Target, a Gfo/Idh/MocA family protein from Aeromonas (possibly one domain of it): MQQRSSDQPLRWGIAGAGAIARRFCQDVNGHASDSRVVAIAARDQARAQDFADEQGLPHAHGSYQALAESPEVEAVYVAVIHPEHAALIELMLLAGKHVLVEKPAVTRVVDWDRLV

Starting binder, a 121-residue nanobody: EVQLVESGGGLVQAGGFLRLSCELRGSISSTEAVAWFRQAPGKEREFVAGMRNSTHYAEFVKGRFTISRDNAKSTVYLQMSSLKPEDTAIYFCARFELREGLLLRLTPSYWGRGTQVTVSS

Modelled complex:
């Protein structure tokens, strides 16, 4: 399930359910036409579900491993605090996801065709 | 010239053990990852385990396999235990390069020819 039609928005998941993640959802779902946030992951299902309910996301995962293996997600924004950052990036990359690391602000437009 | 070679496959009884080796040409740089994939007949190639600065496993592994490396030998291992018939597959080692652009991604640089693992009941 690697290739998708370019007429559909790039499907994003977020790793980490904090303020940075909330800002990313607002930026992408409010302003980007070529991207959509569809999933959130946190270390615990209830926290992920609360975030998904708040932001109107269809998928909530109680682990980063579940996000990495989700077929609904093509790209991952890693929005966690420093100690887990490098390991989560590696997990998502090895799972075949495109990965956005926090800063700079590249959240407004992503051209899927140029990435593949 | 051959860039990587897998070895260590074979026939083993369920519950058994194997150690797969992936011998790489040259050292592994900080921008590279090495991973094991497998492909069973009629199925797509799937991720098993990989490493760069840390180790990562597919969920189906459930602690049965361990990836490790020996930098002096430029070799990456997959230690397999508690093998099941559904682990029967050709196991491939692959070398990946980190690509940096607007997004990060890993792209395969080289694939091995694979080593057959067969787990009998």

The site spans a helical surface of the target, including Glu90, Leu93 and Leu94, and a neighboring strand running from His98 to Leu100. The binder's CDR2 loop starts out gathered around target Glu90, while its leucine-rich CDR3 lies against the strand and the two helical leucines. Residues are numbered sequentially along each chain, without an antibody numbering scheme.

All structures and outcomes here are computed, and none has been confirmed by experiment. Each design mutates the incumbent, the best binder so far, and is compared with it.

## Design 1

Q: Is the predicted effect of His56Leu with Arg105Asn on affinity positive, negative, or null?

A: Strongly negative. In the incumbent, His56 hydrogen-bonds to target Glu90 and rests against Ala87, Leu91 and Leu94, while Arg105 lies on target His98. The variant has no reliable pose. Losing a flat ring or shortening a long side chain could each be responsible.

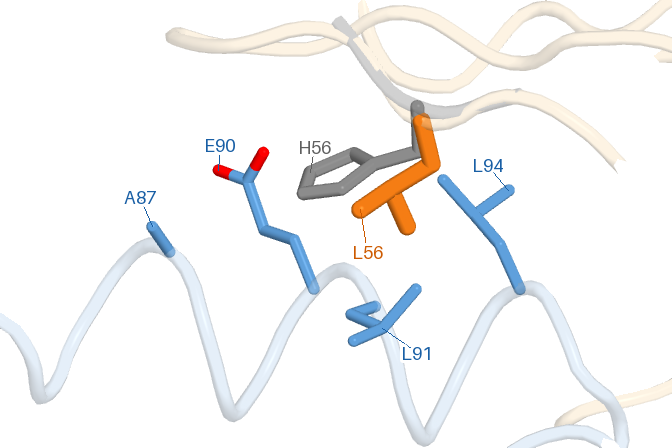
His56Leu is overlaid on the earlier pose near target Glu90, Leu91 and Leu94, with the old side chain gray, the new one orange and target residues blue. Each close-up shows one of several predicted models, with close polar atoms joined by dashes; the discussion ignores those that don't recur across predictions.

## Design 2

Q: In which direction are His56Leu and Arg105Ser predicted to shift affinity?

A: Downward; affinity likely drops sharply. Serine, like asparagine, is probably too short to replace arginine against target His98. However, both unsettled complexes also contain Leu56, so the two positions cannot be judged separately.

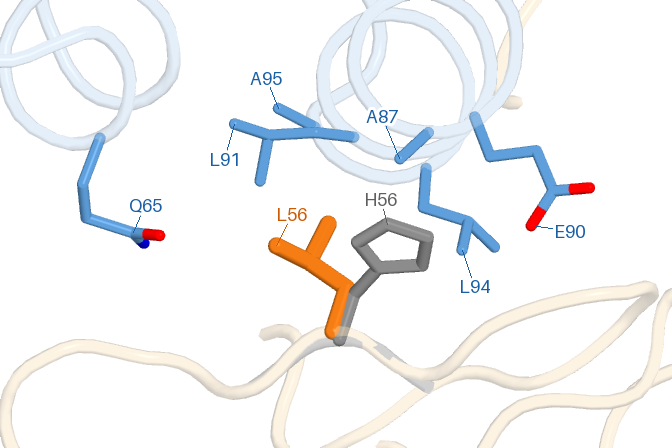
His56Leu is overlaid on the earlier pose beside target Ala87, Glu90, Leu91 and Leu94.

## Design 3

Q: True or false: Ser54Tyr with Leu106Ile strengthens predicted binding?

A: False; modelled binding gets much weaker. Tyr54 keeps the backbone hydrogen bond to target Glu90 and adds packing on Ala86, Ala87 and Glu90, but the side-chain bonds from binder positions 53 and 54 disappear. Ile106 meets target Leu93 and Leu94 as leucine does. The bulky tyrosine may fit poorly, though the contacts leave the size of the loss unexplained.

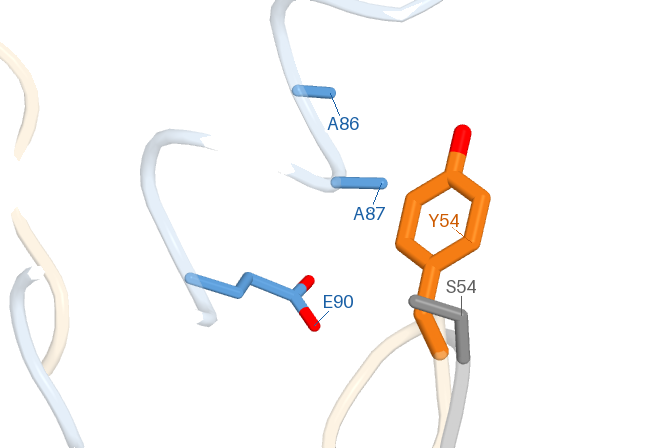
Ser54Tyr is shown with target Ala86, Ala87 and Glu90.

## Design 4

Q: What impact do Asn53Ser, His56Phe and Leu106Tyr have on predicted binding strength?

A: It is expected to decrease. Ser53 only grazes target Glu90, and both Phe56 and the unchanged Ser54 lack the former side-chain bonds to it. Phe56 and Tyr106 cover the same target residues as their predecessors, so the design seems to give up polar contacts without gaining new packing.

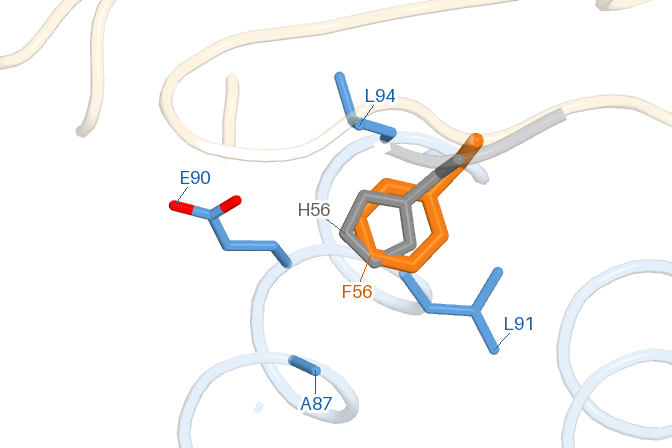
His56Phe is shown with target Ala87, Glu90, Leu91 and Leu94.

## Design 5

Q: True or false: the Glu100Arg, Ser109Thr variant is predicted to outperform the incumbent?

A: False, it would likely underperform by a wide margin, and its placement is uncertain. Neither CDR3 position makes steady contact with the target in the incumbent, so contacts offer no explanation.

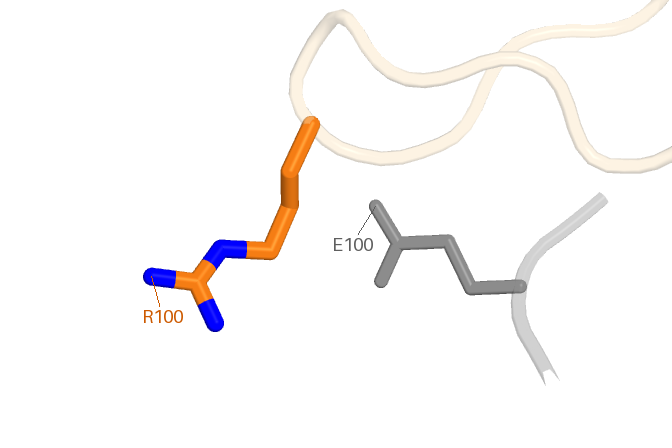
Glu100Arg is overlaid on the earlier pose, with no target residue close enough to draw.

## Design 6

Q: Is the computed effect of Arg52Lys with Arg105Ser on affinity positive, negative, or null?

A: Strongly negative, with no dependable pose. The incumbent's Arg52 forms a salt bridge with target Glu90. Lysine keeps the charge but lacks arginine's broad, flat hydrogen-bonding tip. That may matter, as may removing the Arg105 side chain from target His98.

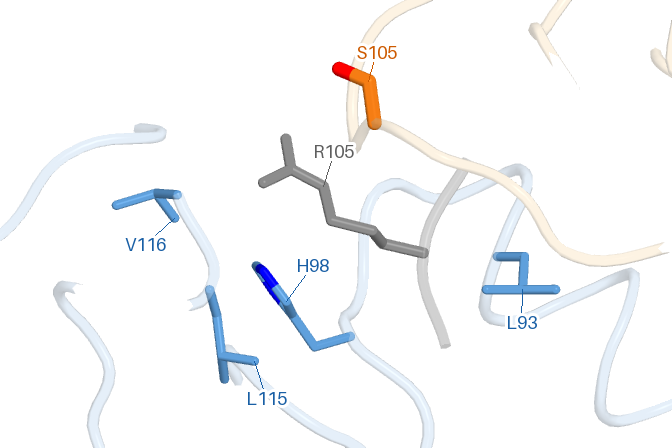
Arg105Ser is overlaid on the earlier pose near target Leu93, His98 and Leu115.

## Design 7

Q: Which way are Ser54Pro and Glu59Pro expected to move affinity?

A: Downward; affinity likely falls a long way. Binder Ser54 and Glu59 use their backbones to hydrogen-bond to target Glu90 and Glu69, respectively. Proline has no backbone NH to donate and restricts the chain's shape, which plausibly explains why no clear pose emerges.

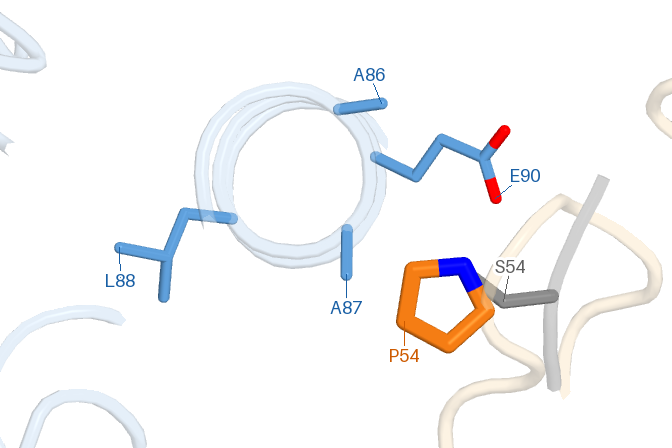
Ser54Pro is overlaid on the earlier pose beside target Ala86, Ala87 and Glu90.

## Design 8

Q: True or false: Leu98Tyr with Leu106Gln strengthens modelled binding?

A: False; predicted binding is far weaker and the pose is unresolved. In the incumbent, Leu106 sits on target Leu93 and Leu94, and Leu98 brushes Leu93. Polar glutamine is probably a poor partner for this greasy patch, and tyrosine at 98 may crowd it.

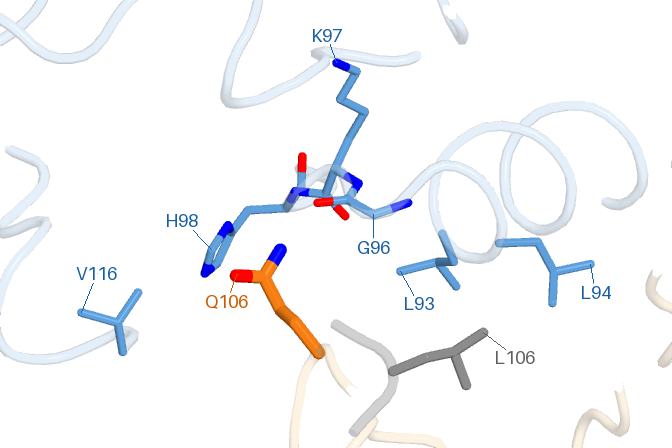
Leu106Gln is overlaid on the earlier pose near target Leu93, Leu94 and His98.

## Design 9

Q: How do Asn53Arg and Ser54Asp affect computed binding strength?

A: Predicted strength decreases. Both positions keep their backbone bonds to target Glu90 but lose their side-chain bonds. Asp54 touches target Ala87 and brings a negative charge close to Glu90. The pose shifts, placing binder Arg52 and Leu98 against target Trp112, but the likely repulsion may outweigh those gains.

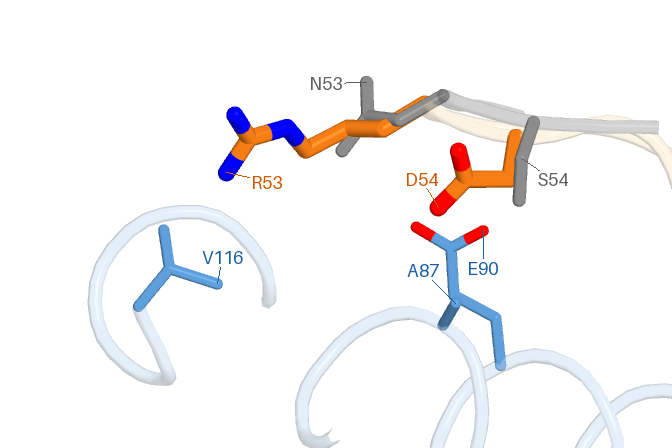
Asn53Arg and Ser54Asp are shown with target Ala87, Glu90 and Val116.

## Design 10

Q: True or false: the Ala33Val, Asn53Gly variant is expected to beat the incumbent?

A: False, it is predicted to trail far behind, without a trustworthy pose. Glycine removes a side chain that bonds to target Glu90 and may loosen CDR2. Binder Ala33, in CDR1, only skims target Leu94, and there may be no room for valine.

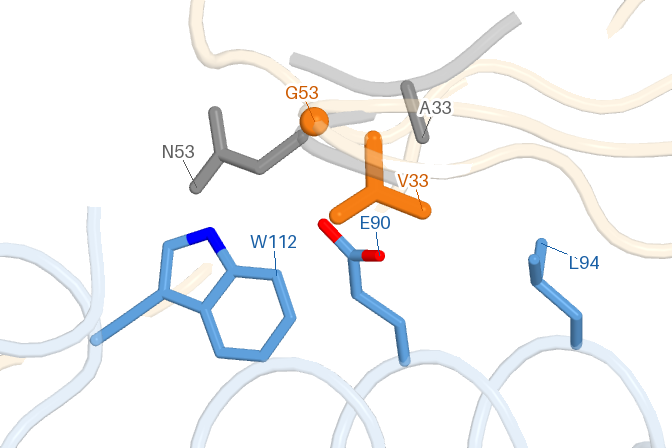
Asn53Gly and Ala33Val are shown with target Glu90, Leu94 and Trp112.

## Design 11

Q: Is the modelled effect of Gly50Val with Leu104Pro on affinity positive, negative, or null?

A: Strongly negative, and the binder's position is uncertain. The incumbent's Leu104 pairs backbone to backbone with target Val99 and packs on Val99 and Val101. Proline would be expected to disrupt this strand-like pairing. Valine also adds bulk at binder position 50, at the edge of target Leu94.

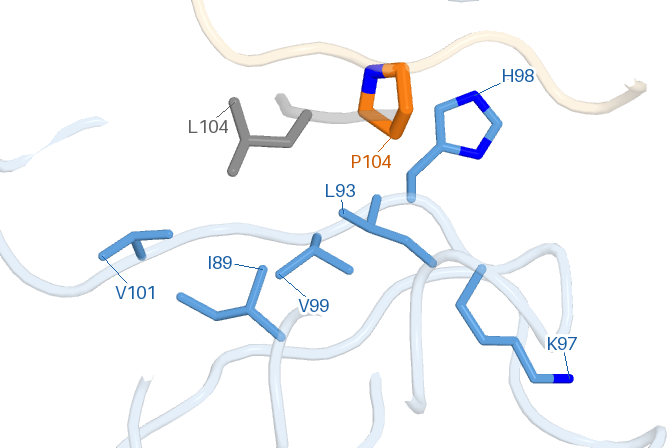
Leu104Pro is overlaid on the earlier pose near target His98, Val99 and Val101.

## Design 12

Q: In which direction do Ala35Leu and Gly50Asn shift predicted affinity?

A: Downward; affinity likely drops steeply. Both original residues are tiny and make only glancing contact with target Leu94. Larger ones yield no convincing pose, perhaps because they crowd that leucine or disturb the nanobody's own packing.

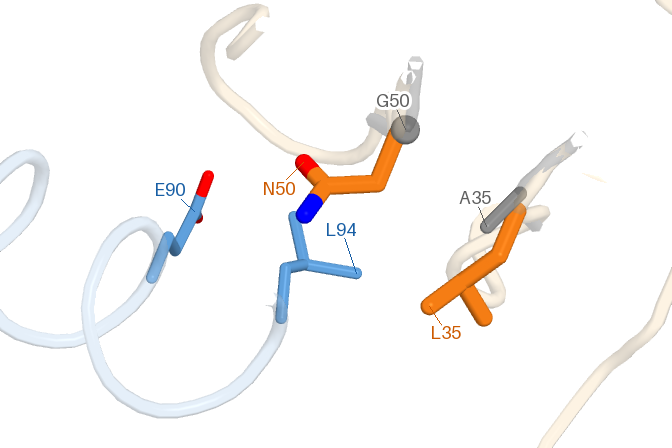
Gly50Asn and Ala35Leu are overlaid on the earlier pose near target Glu90 and Leu94.

## Design 13

Q: True or false: Ser54Leu, His56Phe and Thr107Ile together strengthen predicted binding?

A: True, modelled binding improves, and this design becomes the incumbent. Leu54 keeps the backbone bond to target Glu90 and packs on Ala87, Glu90 and Leu91. As the pose shifts, Phe56 leaves Ala87 and Glu90 to lie among target Ala68, Glu69, Leu91, Leu94 and Ala95. Binder Arg52 and Leu106 reach target Trp112, while Ile107 makes no steady contact.

The side-chain bonds from binder positions 53, 54 and 56 to Glu90 are lost. So are binder Tyr57's backbone bond to target Gln65 and binder Phe47's contact with Leu94. Broader nonpolar packing appears to repay these losses, although no single mutation can take the credit.

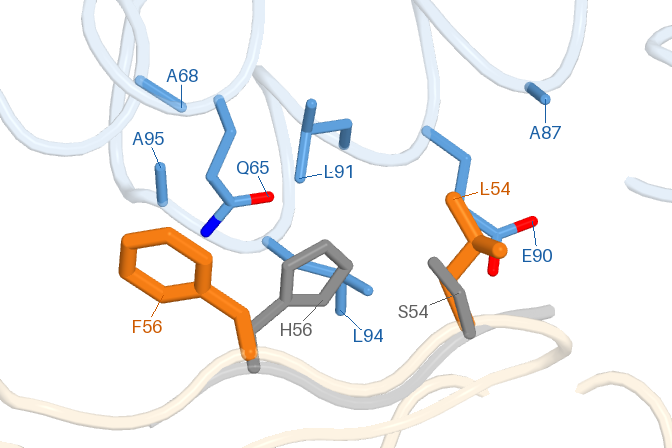
His56Phe and Ser54Leu are shown with target Ala68, Ala87, Glu90, Leu91 and Leu94, the old binder overlaid on the new pose.

## Design 14

Q: What is the impact of Thr55Ser and Phe56Ile on expected binding strength?

A: Predicted strength decreases. Ile56 retains only target Leu94 and Ala95, giving up Ala68, Glu69 and Leu91. Ser55 loses threonine's light touch on Leu94, and binder Leu54 comes away from target Ala87. A branched aliphatic side chain seems unable to cover what the ring does.

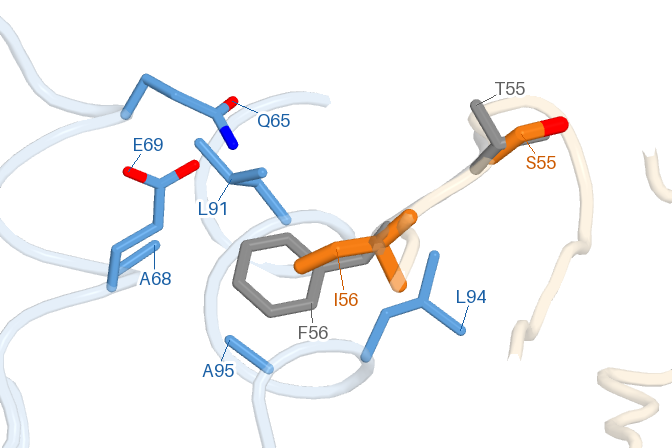
Phe56Ile and Thr55Ser are shown with target Ala68, Glu69, Leu91, Leu94 and Ala95.

## Design 15

Q: True or false: the Phe96Leu, Leu106Tyr variant is predicted to outperform the incumbent?

A: True, it would likely outperform it, and both mutations are carried forward. Tyr106 stays on target Leu93 and Leu94, and Leu96 now grazes Leu94, where phenylalanine had no steady contact. The pose shifts, and binder positions 52 and 106 both leave target Trp112. The contacts do not clearly explain the gain, though the ring may suit the leucine patch. Tyr106 also appears in the weaker Design 4, so context probably matters.

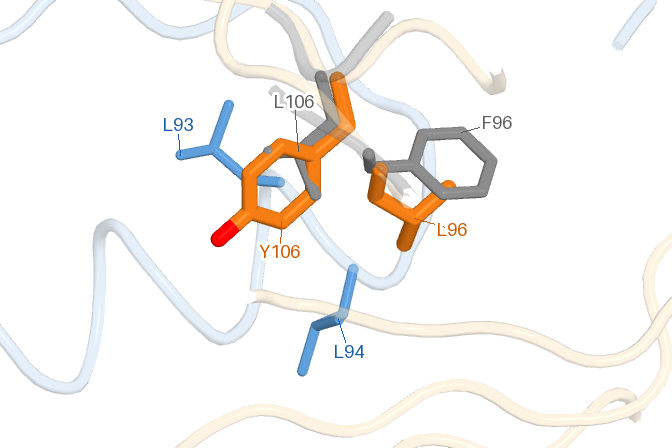
Leu106Tyr and Phe96Leu are shown with target Leu93 and Leu94, the old binder overlaid on the new pose.

## Design 16

Q: Is the predicted effect of Leu54Ser, Phe56Tyr and Tyr106Leu on affinity positive, negative, or null?

A: Negative. Ser54 regains its side-chain bond to target Glu90 but gives up leucine's packing. Tyr56 bonds to the backbone of target Ala68 and keeps the ring's other contacts. In a shifted pose, binder Leu106 and Arg52 return to target Trp112, and binder Leu98 reaches target Leu115. These additions apparently count for less than what Leu54, Phe56 and Tyr106 provide together.

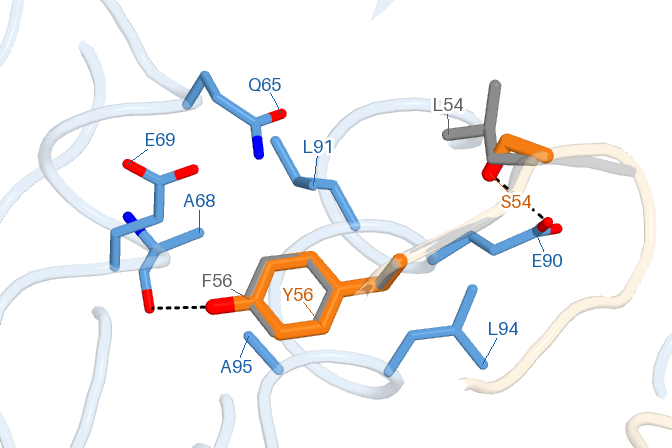
Phe56Tyr and Leu54Ser are shown with target Ala68, Glu90, Leu91 and Leu94, the old binder overlaid on the new pose.

## Design 17

Q: Which way are Asn53His and Glu100Arg predicted to shift affinity?

A: Upward; affinity likely rises, making this the new incumbent. His53 keeps the backbone bond to target Glu90 and adds a side-chain bond that asparagine no longer makes in this background. That is the most visible explanation, though Arg100 could help indirectly despite making no steady contact. Its presence here shows that arginine at 100 can be tolerated, notwithstanding Design 5.

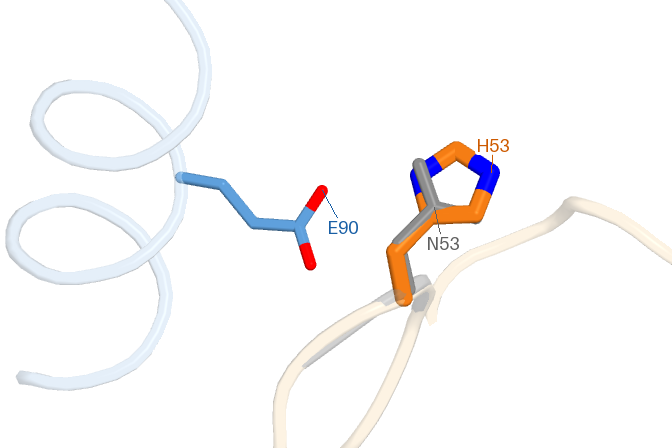
Asn53His is shown with target Glu90.

## Design 18

Q: True or false: Arg52Ile with Leu104Asn strengthens computed binding?

A: False; predicted binding becomes much weaker, with no reliable pose. Isoleucine cannot form Arg52's salt bridge with target Glu90. Asparagine could in principle keep Leu104's backbone bond to target Val99, but it puts a polar group beside a nonpolar stretch of strand. Either change could be costly.

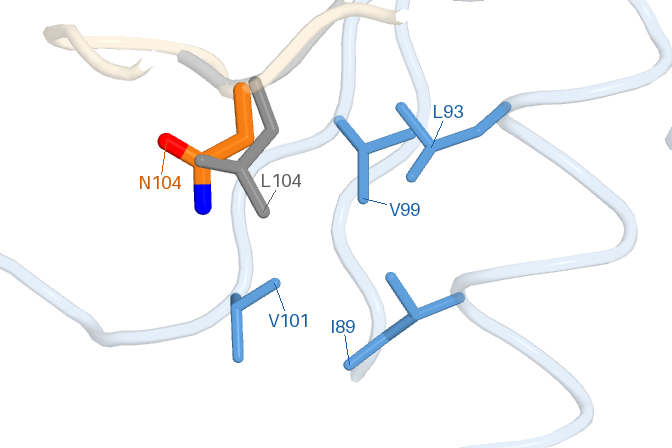
Leu104Asn is overlaid on the earlier pose near target Ile89, Leu93, Val99 and Val101.

## What the target wants

The best binder overall is Design 17: EVQLVESGGGLVQAGGFLRLSCELRGSISSTEAVAWFRQAPGKEREFVAGMRHLTFYAEFVKGRFTISRDNAKSTVYLQMSSLKPEDTAIYFCARLELRRGLLLRYIPSYWGRGTQVTVSS

It carries Asn53His, Ser54Leu, His56Phe, Phe96Leu, Glu100Arg, Leu106Tyr and Thr107Ile. Its modelled interface is confident, and it is predicted to bind far better than the starting binder.

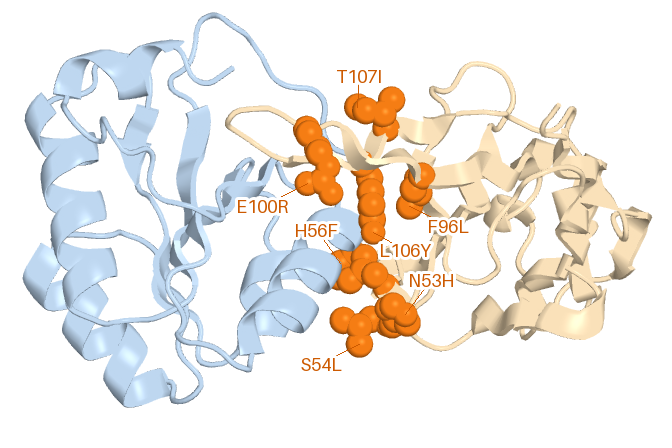
The final complex is shown with the target pale blue, the binder pale orange and side chains that differ from the start as orange spheres.

In CDR2, the predictions favor holding target Glu90 with a salt bridge from Arg52, a side-chain hydrogen bond from His53, and backbone bonds from positions 53 and 54. Beside that polar anchor, they favor leucine at 54 against target Ala87 and Leu91, and phenylalanine at 56 across target Ala68, Leu91, Leu94 and Ala95.

In CDR3, they favor nonpolar coverage, with Leu98 on target Leu93 and Tyr106 on Leu93 and Leu94. Binder Leu102 meets target Leu115, and binder Leu103 meets target Trp12, His98, Leu100 and Leu115. Position 104 keeps a backbone able to pair with target Val99, and the long Arg105 side chain lies on target His98.

The predictions discourage a negative charge beside target Glu90, prolines where the backbone hydrogen-bonds, and larger residues at binder positions 33, 35 and 50. They also weigh against replacing Arg52 or Arg105, aliphatic residues at 56, and polar amides at 104 or 106. Because every design changes several residues at once, each preference remains an inference from combinations.